# Reshaping a nanobody against SecB

SecB is a bacterial chaperone that keeps newly made proteins unfolded on their way to export. The site considered here is a set of its strands, mixing hydrophobic and polar side chains, and an adjoining acidic loop.

The target sequence: MKIQLESWKVQDLNLSILQDGSRENNSFGLKTANFFPEDNKKSFGVSFNVDIKDKRFDLNIEAIFIFTAEEEVTEDFKVSNFPKINAPAIAFPFLRAYISNLTLQSGFDPIMLPSINFVNLAEKD

The starting binder, a 114-residue nanobody: DVQLQESGGGLVQAGGSLRLSCAASGSISSFVAMGWWRQAPGKEREFVARISQTGKTDLADSVKGRFTISIDSAENTLALQMNRLKPEDTAVYYCFAYNLRDYWGQGTQVTVSS

The predicted pose of the binder on its target:
């Protein structure tokens, strides 16, 4: 089965500068989800929610990525590694680059999110 | 072909509570997010609350602390719990969901009397 990233967008974006100075530690959180449109049987999606608590700001981003599969999305496909692992792994580098550019253009040292092991992430969910 | 159907509206006195439900004809896992908008007579439709598949919730400032949005996966429904209702909450409440396109319910009337 071949999957192809078709498009993506930032659905929601909140950036807030901390007025009381730096927090002591930076942290980052990532959540993922799939969605399977019923009126287009060859499309599916990955959502990311990224929450960054940096020394100077809070950043929350929700992004959606649309994929096309070669064949219709079956119930077996929905629970397979394609939407849970392969698609997030293809999509995440685009979001990482977006966040790096966003933070740089907002006047901060750019954030470089780490590589994510989506096999491990899928198992913890 | 996806249908959203609201229920649970009605007349309630100020300070009271209502729980709205929205049933989807297909699986709610097909949506990126679901939520509620409302429209009072003579006003534009306004955002009330949203919950995404990642679990993020957003509420309008006017309803924070009073309204709670949730998904019941077992019932395949979206819910809006509305507490401490005010006359200003009187409106038609629309269920909303989004993926490749937007989906809207028919609306349910909520009337809060003084």
């Amino acid at each position: 089965m071949k999957i192809q990233l078709e498009s993506w967008k930032v659905q929601d974006l909140n950036l807030s500068i901390l007025q009381d100075g730096s927090r002591e530690n930076n942290s980052f959180g990532l959540k993922t989800a799939n969605f399977f449109p019923e009126d287009n049987k060859k499309s599916f999606g990955v959502s990311f929610n990224v929450d960054i608590k940096d020394k100077r700001f809070d950043l929350n981003i929700e992004a959606i990525f649309i994929f096309t599969a070669e064949e219709e999305v079956t119930e077996d496909f929905k629970v397979s590694n394609f939407p849970k692992i392969n698609a997030p792994a293809i999509a995440f580098p685009f979001l990482r680059a977006y966040i790096s550019n966003l933070t740089l253009q907002s006047g901060f040292d750019p954030i470089m999110l780490p590589s994510i092991n989506f096999v491990n992430l899928a198992e913890k969910d | 072909d996806v249908q959203l159907q609201e229920s649970g509206g009605g007349l309630v006195q100020a300070g009271g509570s209502l729980r709205l439900s929205c049933a989807a004809s297909g699986s709610i896992s097909s949506f990126v997010a679901m939520g509620w908008w409302r429209q009072a007579p003579g006003k534009e439709r306004e955002f009330v609350a949203r919950i995404s598949q990642t679990g993020k919730t957003d509420l309008a400032d006017s309803v924070k602390g009073r309204f709670t949005i949730s998904i019941d996966s077992a019932e395949n429904t979206l819910a809006l719990q509305m507490n401490r209702l005010k006359p200003e909450d009187t409106a038609v409440y629309y269920c909303f969901a989004y993926n490749l396109r937007d989906y809207w319910g028919q609306g349910t009337q909520v009337t809060v009397s003084s």

Residues are numbered sequentially along each chain, not by an antibody scheme. All structures and binding effects here are model predictions, not experimental findings. Each step modifies the working design, the best version so far.

## Step 1: Gln53 to Val

With Gln53 changed to Val in CDR2, predicted affinity rises sharply. The glutamine only grazes the target's Ala33 and Asn34, whereas valine settles against Ala33. A compact hydrophobic group probably suits that methyl side chain better than a flexible amide does. The binder loses a hydrogen bond from Ser52 and a contact from Asn99, yet Val53 earns its place in the working design.

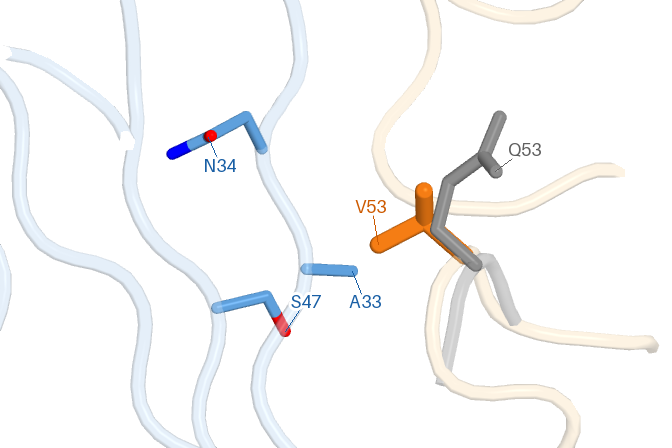
Gln53 to Val beside Ala33, Asn34 and Ser47, with the old side chain gray, the new one orange and target residues blue. Throughout, dashed lines are the polar contacts of just the one model drawn; the text goes by what most predictions agree on, which may be fewer bonds.

## Step 2: Asn99 to Met

Checked in silico, Asn99 to Met in CDR3 looks like a downgrade. Asparagine lightly brushes the target's Phe35 and Pro37, and methionine rests more firmly on Pro37. However, binder Ser29 loses its backbone hydrogen bond to target Phe36, and Val32 leaves target Ile64. The replacement may unsettle neighboring CDR1, so Asn99 stays.

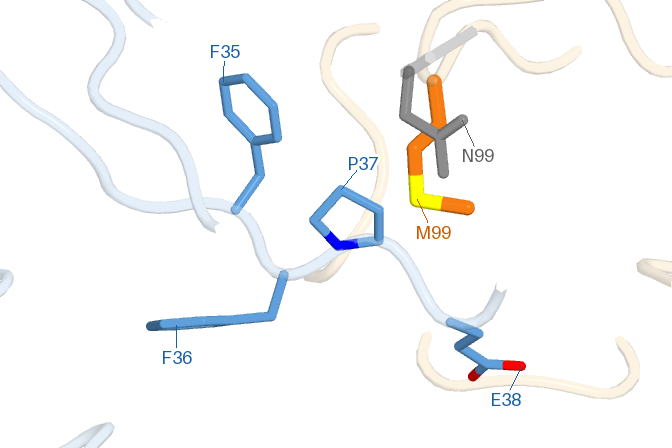
Asn99 to Met near target Phe35, Phe36, Pro37 and Glu38.

## Step 3: Val32 to Ala

Computed binding is much tighter for Val32 to Ala in CDR1. Valine touches the target's Phe35 and Ile64, while alanine keeps only Phe35. Meanwhile, binder Asn99 regains its packing on Phe35, suggesting that the smaller residue lets the loops seat better around that ring. Ala32 is carried forward.

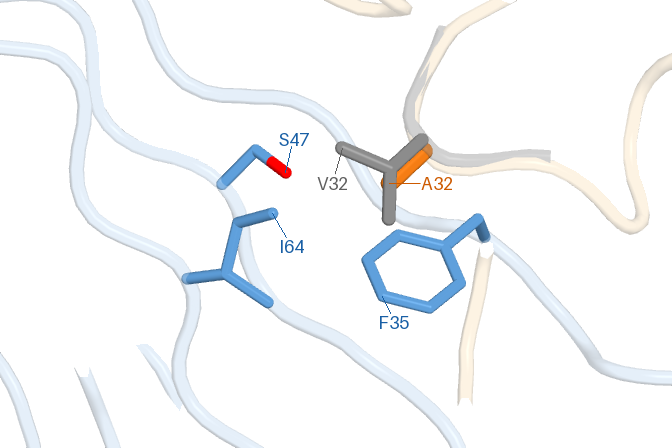
Val32 to Ala with target Phe35, Ser47 and Ile64.

## Step 4: Ser30 to Arg, Tyr98 to Leu, Leu100 to Phe

With Arg30, Leu98 and Phe100 together, modelled affinity falls. Position 30 keeps target Glu38 but loses Pro37, and position 98 stays on target Gln11. Phe100 trades the target's Pro37 and Asn40 for Ser7, Trp8 and Ile64, retaining Ile66. Salt bridges from binder Arg50 and Arg101 also disappear. No single change can be blamed, and none is kept.

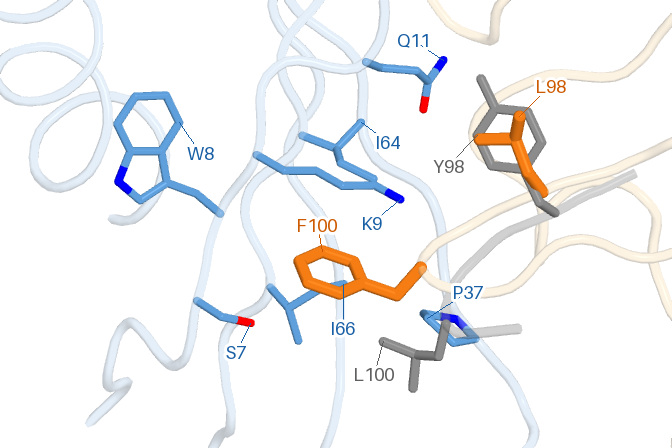
Leu100 to Phe and Tyr98 to Leu among target residues including Trp8, Gln11, Pro37 and Ile66.

## Step 5: Tyr103 to Gln

Tyr103 to Gln, at the end of CDR3, comes out as a predicted downgrade. Tyrosine hydrogen-bonds to the target's Asp39, but glutamine finds no lasting partner. Although it can also donate hydrogen bonds, it probably lacks the ring's reach and rigidity. Tyr103 remains.

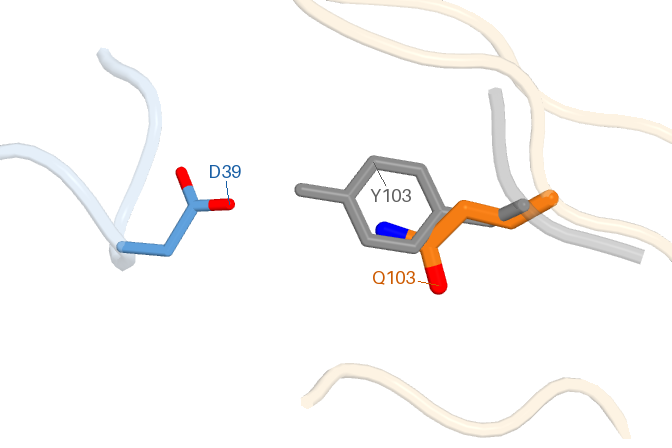
Tyr103 to Gln beside target Asp39.

## Step 6: Gly26 to Met

For Gly26 to Met in CDR1, computed binding is essentially unaltered. Methionine lies against target Glu38, which glycine hardly reaches, and binder Ser30 gains hydrogen bonds to the target loop's backbone. Binder Arg50 switches its salt bridge from Glu62 to Asp12. The added contacts bring no clear benefit, so glycine stays.

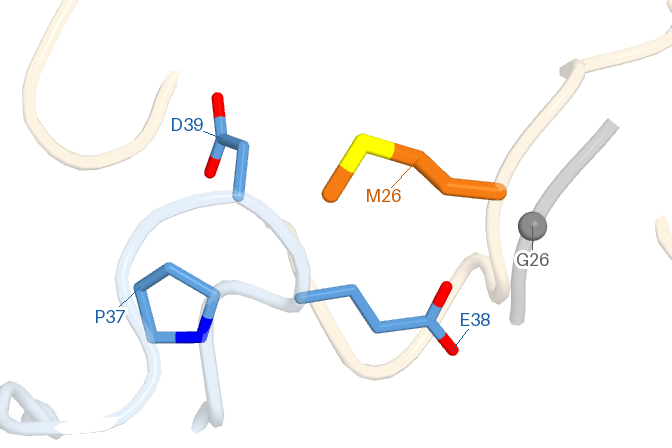
Gly26 to Met near target Pro37, Glu38 and Asp39.

## Step 7: Gly26 to Tyr

With Gly26 changed to Tyr, predicted affinity stays about where it was. The ring covers target Glu38 and Asp39, while binder Ser30 loses Pro37 and Arg50 loses its bridge to Glu62. Covering these charged residues seems to offer little, and the working design is unchanged.

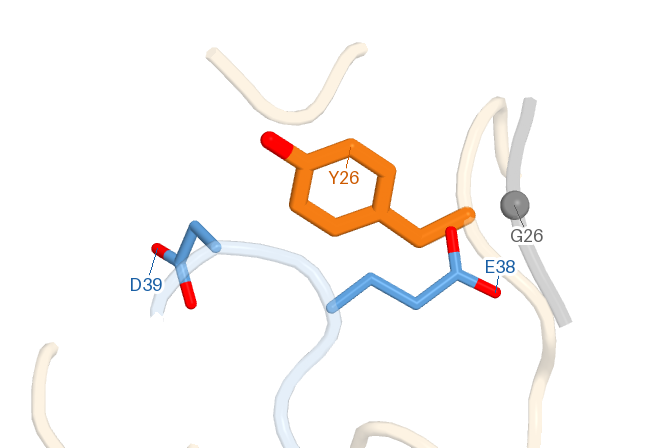
Gly26 to Tyr beside target Glu38 and Asp39.

## Step 8: Thr54 to Val, Leu100 to Phe, Tyr103 to Asn

In silico, combining Val54, Phe100 and Asn103 looks like a major downgrade. Position 54 shifts from the target's Ser47 and Asn49 to Lys31, Thr32, Ala33 and Ser47. Phe100 gains target Phe35 but loses Asn40, and Asn103 gives up the bond to Asp39. That last loss echoes step 5, though the other changes may contribute. All are dropped.

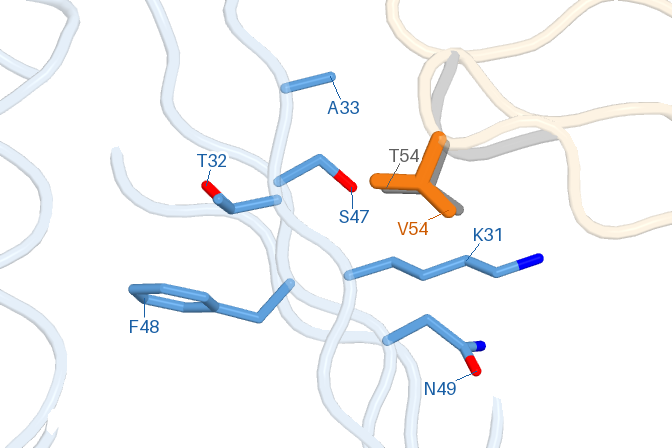
Thr54 to Val among target residues including Lys31, Ala33, Ser47 and Asn49.

## Step 9: Gly26 to Ser, Ala32 to Val, Tyr103 to Phe

Computed binding is far weaker for Ser26, Val32 and Phe103 together. Ser26 adds a hydrogen bond to target Glu38, and Val32 touches target Ile64 again. Phe103, lacking a hydroxyl, cannot hydrogen-bond to Asp39. The set is discarded, plausibly undone by reversing step 3 and breaking the bond lost in step 5.

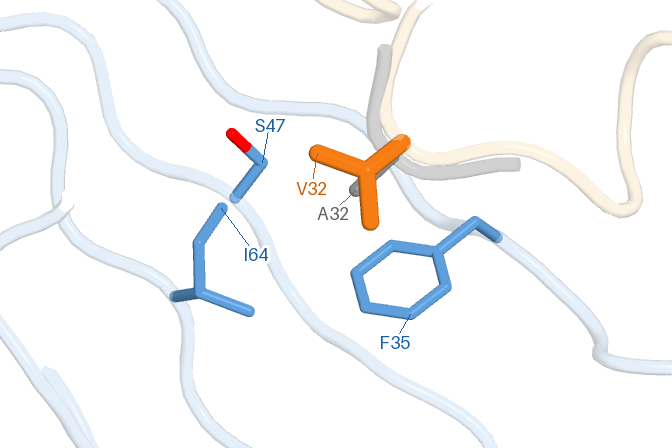
Ala32 to Val with target Phe35, Ser47 and Ile64.

## Step 10: Arg50 to Ile, Thr57 to Ile, Asp58 to Thr

With Ile50, Ile57 and Thr58 in CDR2, predicted affinity rises. None of the three touches the target consistently. Arg50's salt bridge to target Glu62 goes, but so does the uncomfortable proximity of Asp58 to target Asp12. Binder Thr54 now hydrogen-bonds to Glu62 and packs against it and Phe48. Reduced repulsion and a better-seated loop could both help, but the changes cannot be separated. All three join the working design.

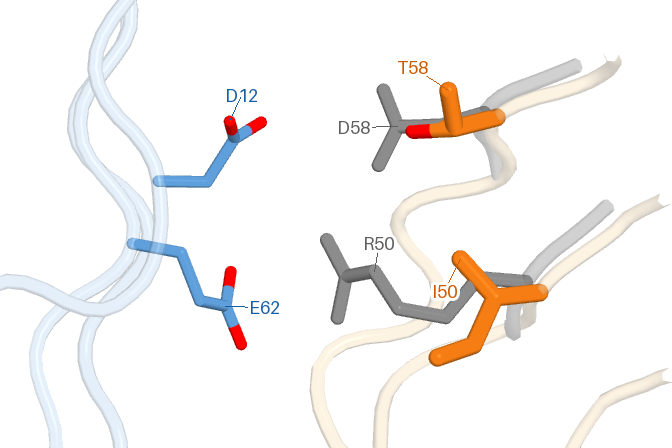
Arg50 to Ile and Asp58 to Thr near target Asp12 and Glu62.

## Step 11: Ser30 to Gln, Thr54 to Ile, Lys56 to Tyr

The model rates Gln30, Ile54 and Tyr56 together as a steep downgrade. Gln30 keeps the target's Pro37 and Glu38, and Tyr56 preserves the hydrogen bond to target Asn60 while adding Asn49. Ile54 spreads over more of the strands but loses Glu62. Removing a hydroxyl and a positive charge near an acidic patch may outweigh the extra packing. None is retained.

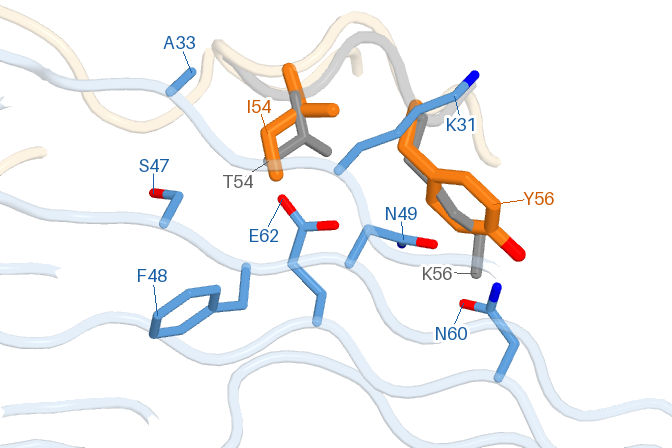
Thr54 to Ile and Lys56 to Tyr with target residues including Ala33, Asn49, Asn60 and Glu62.

## Step 12: Asn99 to Tyr

For Asn99 to Tyr, computed binding weakens greatly. Tyrosine keeps the target's Phe35 and Pro37 and adds a hydrogen bond to Asp39. Next door, though, binder Leu100 loses Pro37 and Asn40. As with methionine, a local gain seems to come at a neighbor's expense, and Asn99 stays.

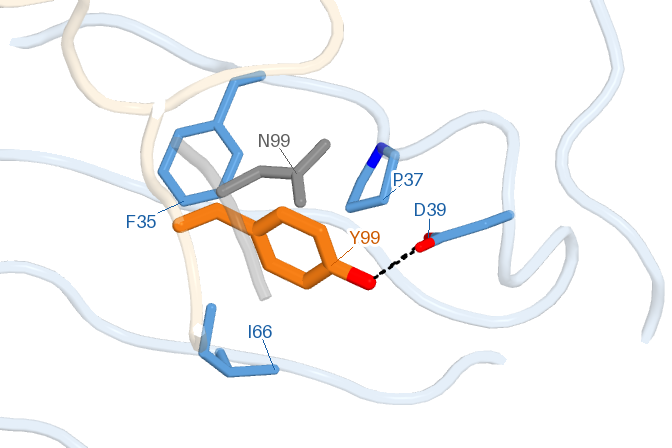
Asn99 to Tyr among target Phe35, Pro37, Asp39 and Ile66.

## Step 13: Ala32 to Arg, Tyr98 to Lys, Leu100 to Ser

With Arg32, Lys98 and Ser100, modelled affinity drops sharply. Arg32 hydrogen-bonds to target Gln11 but sits near the like-charged Lys9, and Lys98 loses Gln11. Ser100 exchanges packing on the target's Pro37, Asn40 and Ile66 for a hydrogen bond to Asp39. Binder Ser27 and Ser29 also lose their backbone bonds. Repulsion and lost hydrophobic contact are both plausible causes, and the set is rejected.

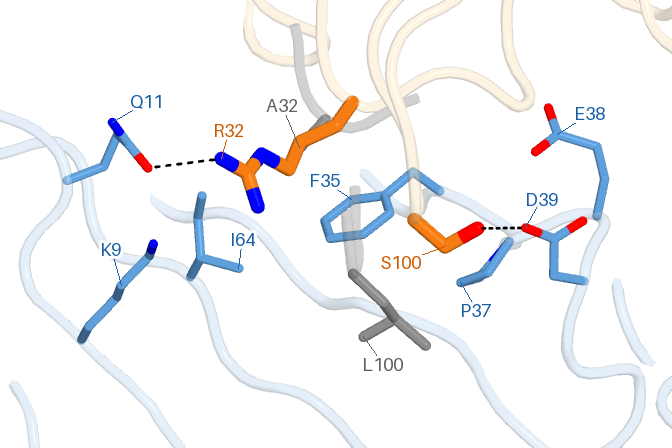
Leu100 to Ser and Ala32 to Arg with target residues including Lys9, Gln11, Phe35 and Asp39.

## Step 14: Ser30 to Arg, Ala32 to Val, Asn99 to Tyr

Checked in silico, Arg30, Val32 and Tyr99 together look like a severe downgrade. The original residues rest on the target's Phe35, Pro37 and Glu38, but the variant cannot be placed reliably enough to read new contacts. Val32 and Tyr99 have each fared poorly in single comparisons, which fits this result. Nothing is carried forward.

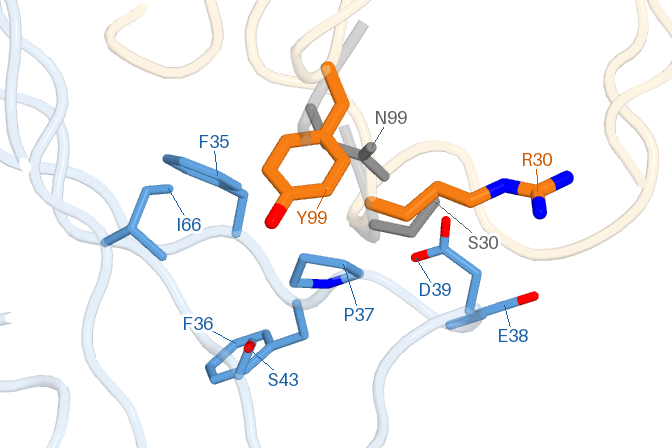
Ser30 to Arg and Asn99 to Tyr near target residues including Phe35, Pro37 and Glu38.

## Step 15: Gly26 to Asn, Phe31 to Leu, Lys56 to Asn

Computed binding is much weaker for Asn26, Leu31 and Asn56 combined. Asn26 leans on target Glu38, and position 31 still just skims Phe35. Asn56 moves to target Asn49, losing lysine's hydrogen bond to Asn60. Binder Tyr98 leaves Gln11, and Arg101 loses its salt bridge to Asp39. The losses span both CDR2 and CDR3, with no clear culprit, and the working design stands.

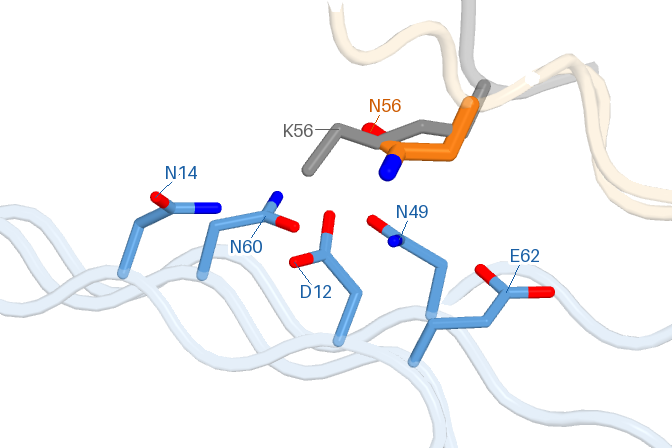
Lys56 to Asn with target residues including Asp12, Asn49, Asn60 and Glu62.

## Step 16: Asn99 to Leu

With Asn99 changed to Leu, predicted affinity falls steeply. Asparagine sits against the target's Phe35 and Pro37, while the leucine variant has no trustworthy bound arrangement to explain the loss. Leucine is only modestly larger, so asparagine's polar amide may matter as well as its size. The change is dropped.

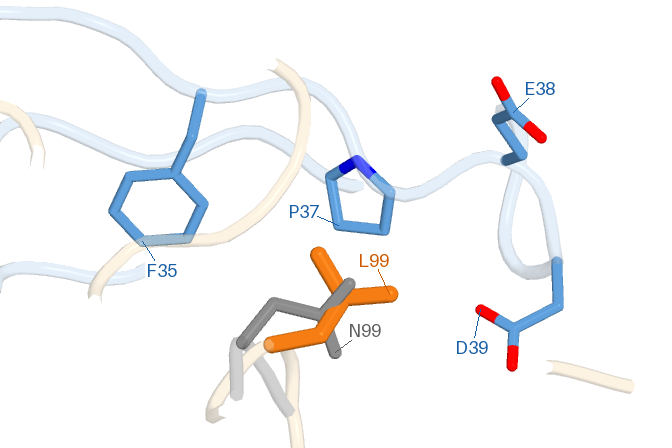
Asn99 to Leu near target Phe35, Pro37, Glu38 and Asp39.

## The final design

The best design is the one from step 10, carrying Ala32, Ile50, Val53, Ile57 and Thr58. It is predicted to bind far better than the starting nanobody, with a confidently modelled interface.

Its sequence: DVQLQESGGGLVQAGGSLRLSCAASGSISSFAAMGWWRQAPGKEREFVAIISVTGKITLADSVKGRFTISIDSAENTLALQMNRLKPEDTAVYYCFAYNLRDYWGQGTQVTVSS

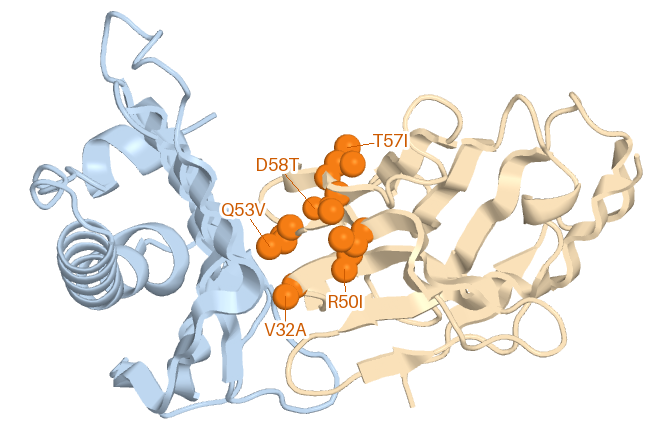
The final complex, with the target pale blue, the binder pale orange and side chains that differ from the start as orange spheres.

## What SecB wants from a binder

On the strands, the predictions favor compact hydrophobic residues: binder Ala32 against target Phe35, and Val53 against Ala33. Nearby, binder Ser52 and Thr54 offer hydroxyls to Glu62, and Lys56 bonds to Asn60. Avoiding an acidic residue near target Asp12 may also help, though this evidence comes from combined changes.

At the target's acidic loop, the predictions favor keeping binder Asn99 beside Pro37 and Tyr103 bonded to Asp39. The favored design also has Arg101 pairing with Asp39, Leu100 packing on Pro37 and Ile66, Tyr98 resting on Gln11, and backbone hydrogen bonds from Ser27 and Ser29.

The predictions argue against enlarging position 32, putting hydrophobic or aromatic residues at 99, and losing the tyrosine at 103, while extra bulk at 26 gains nothing clear. On this surface, a new contact is worth little if it costs the neighboring residues their fit.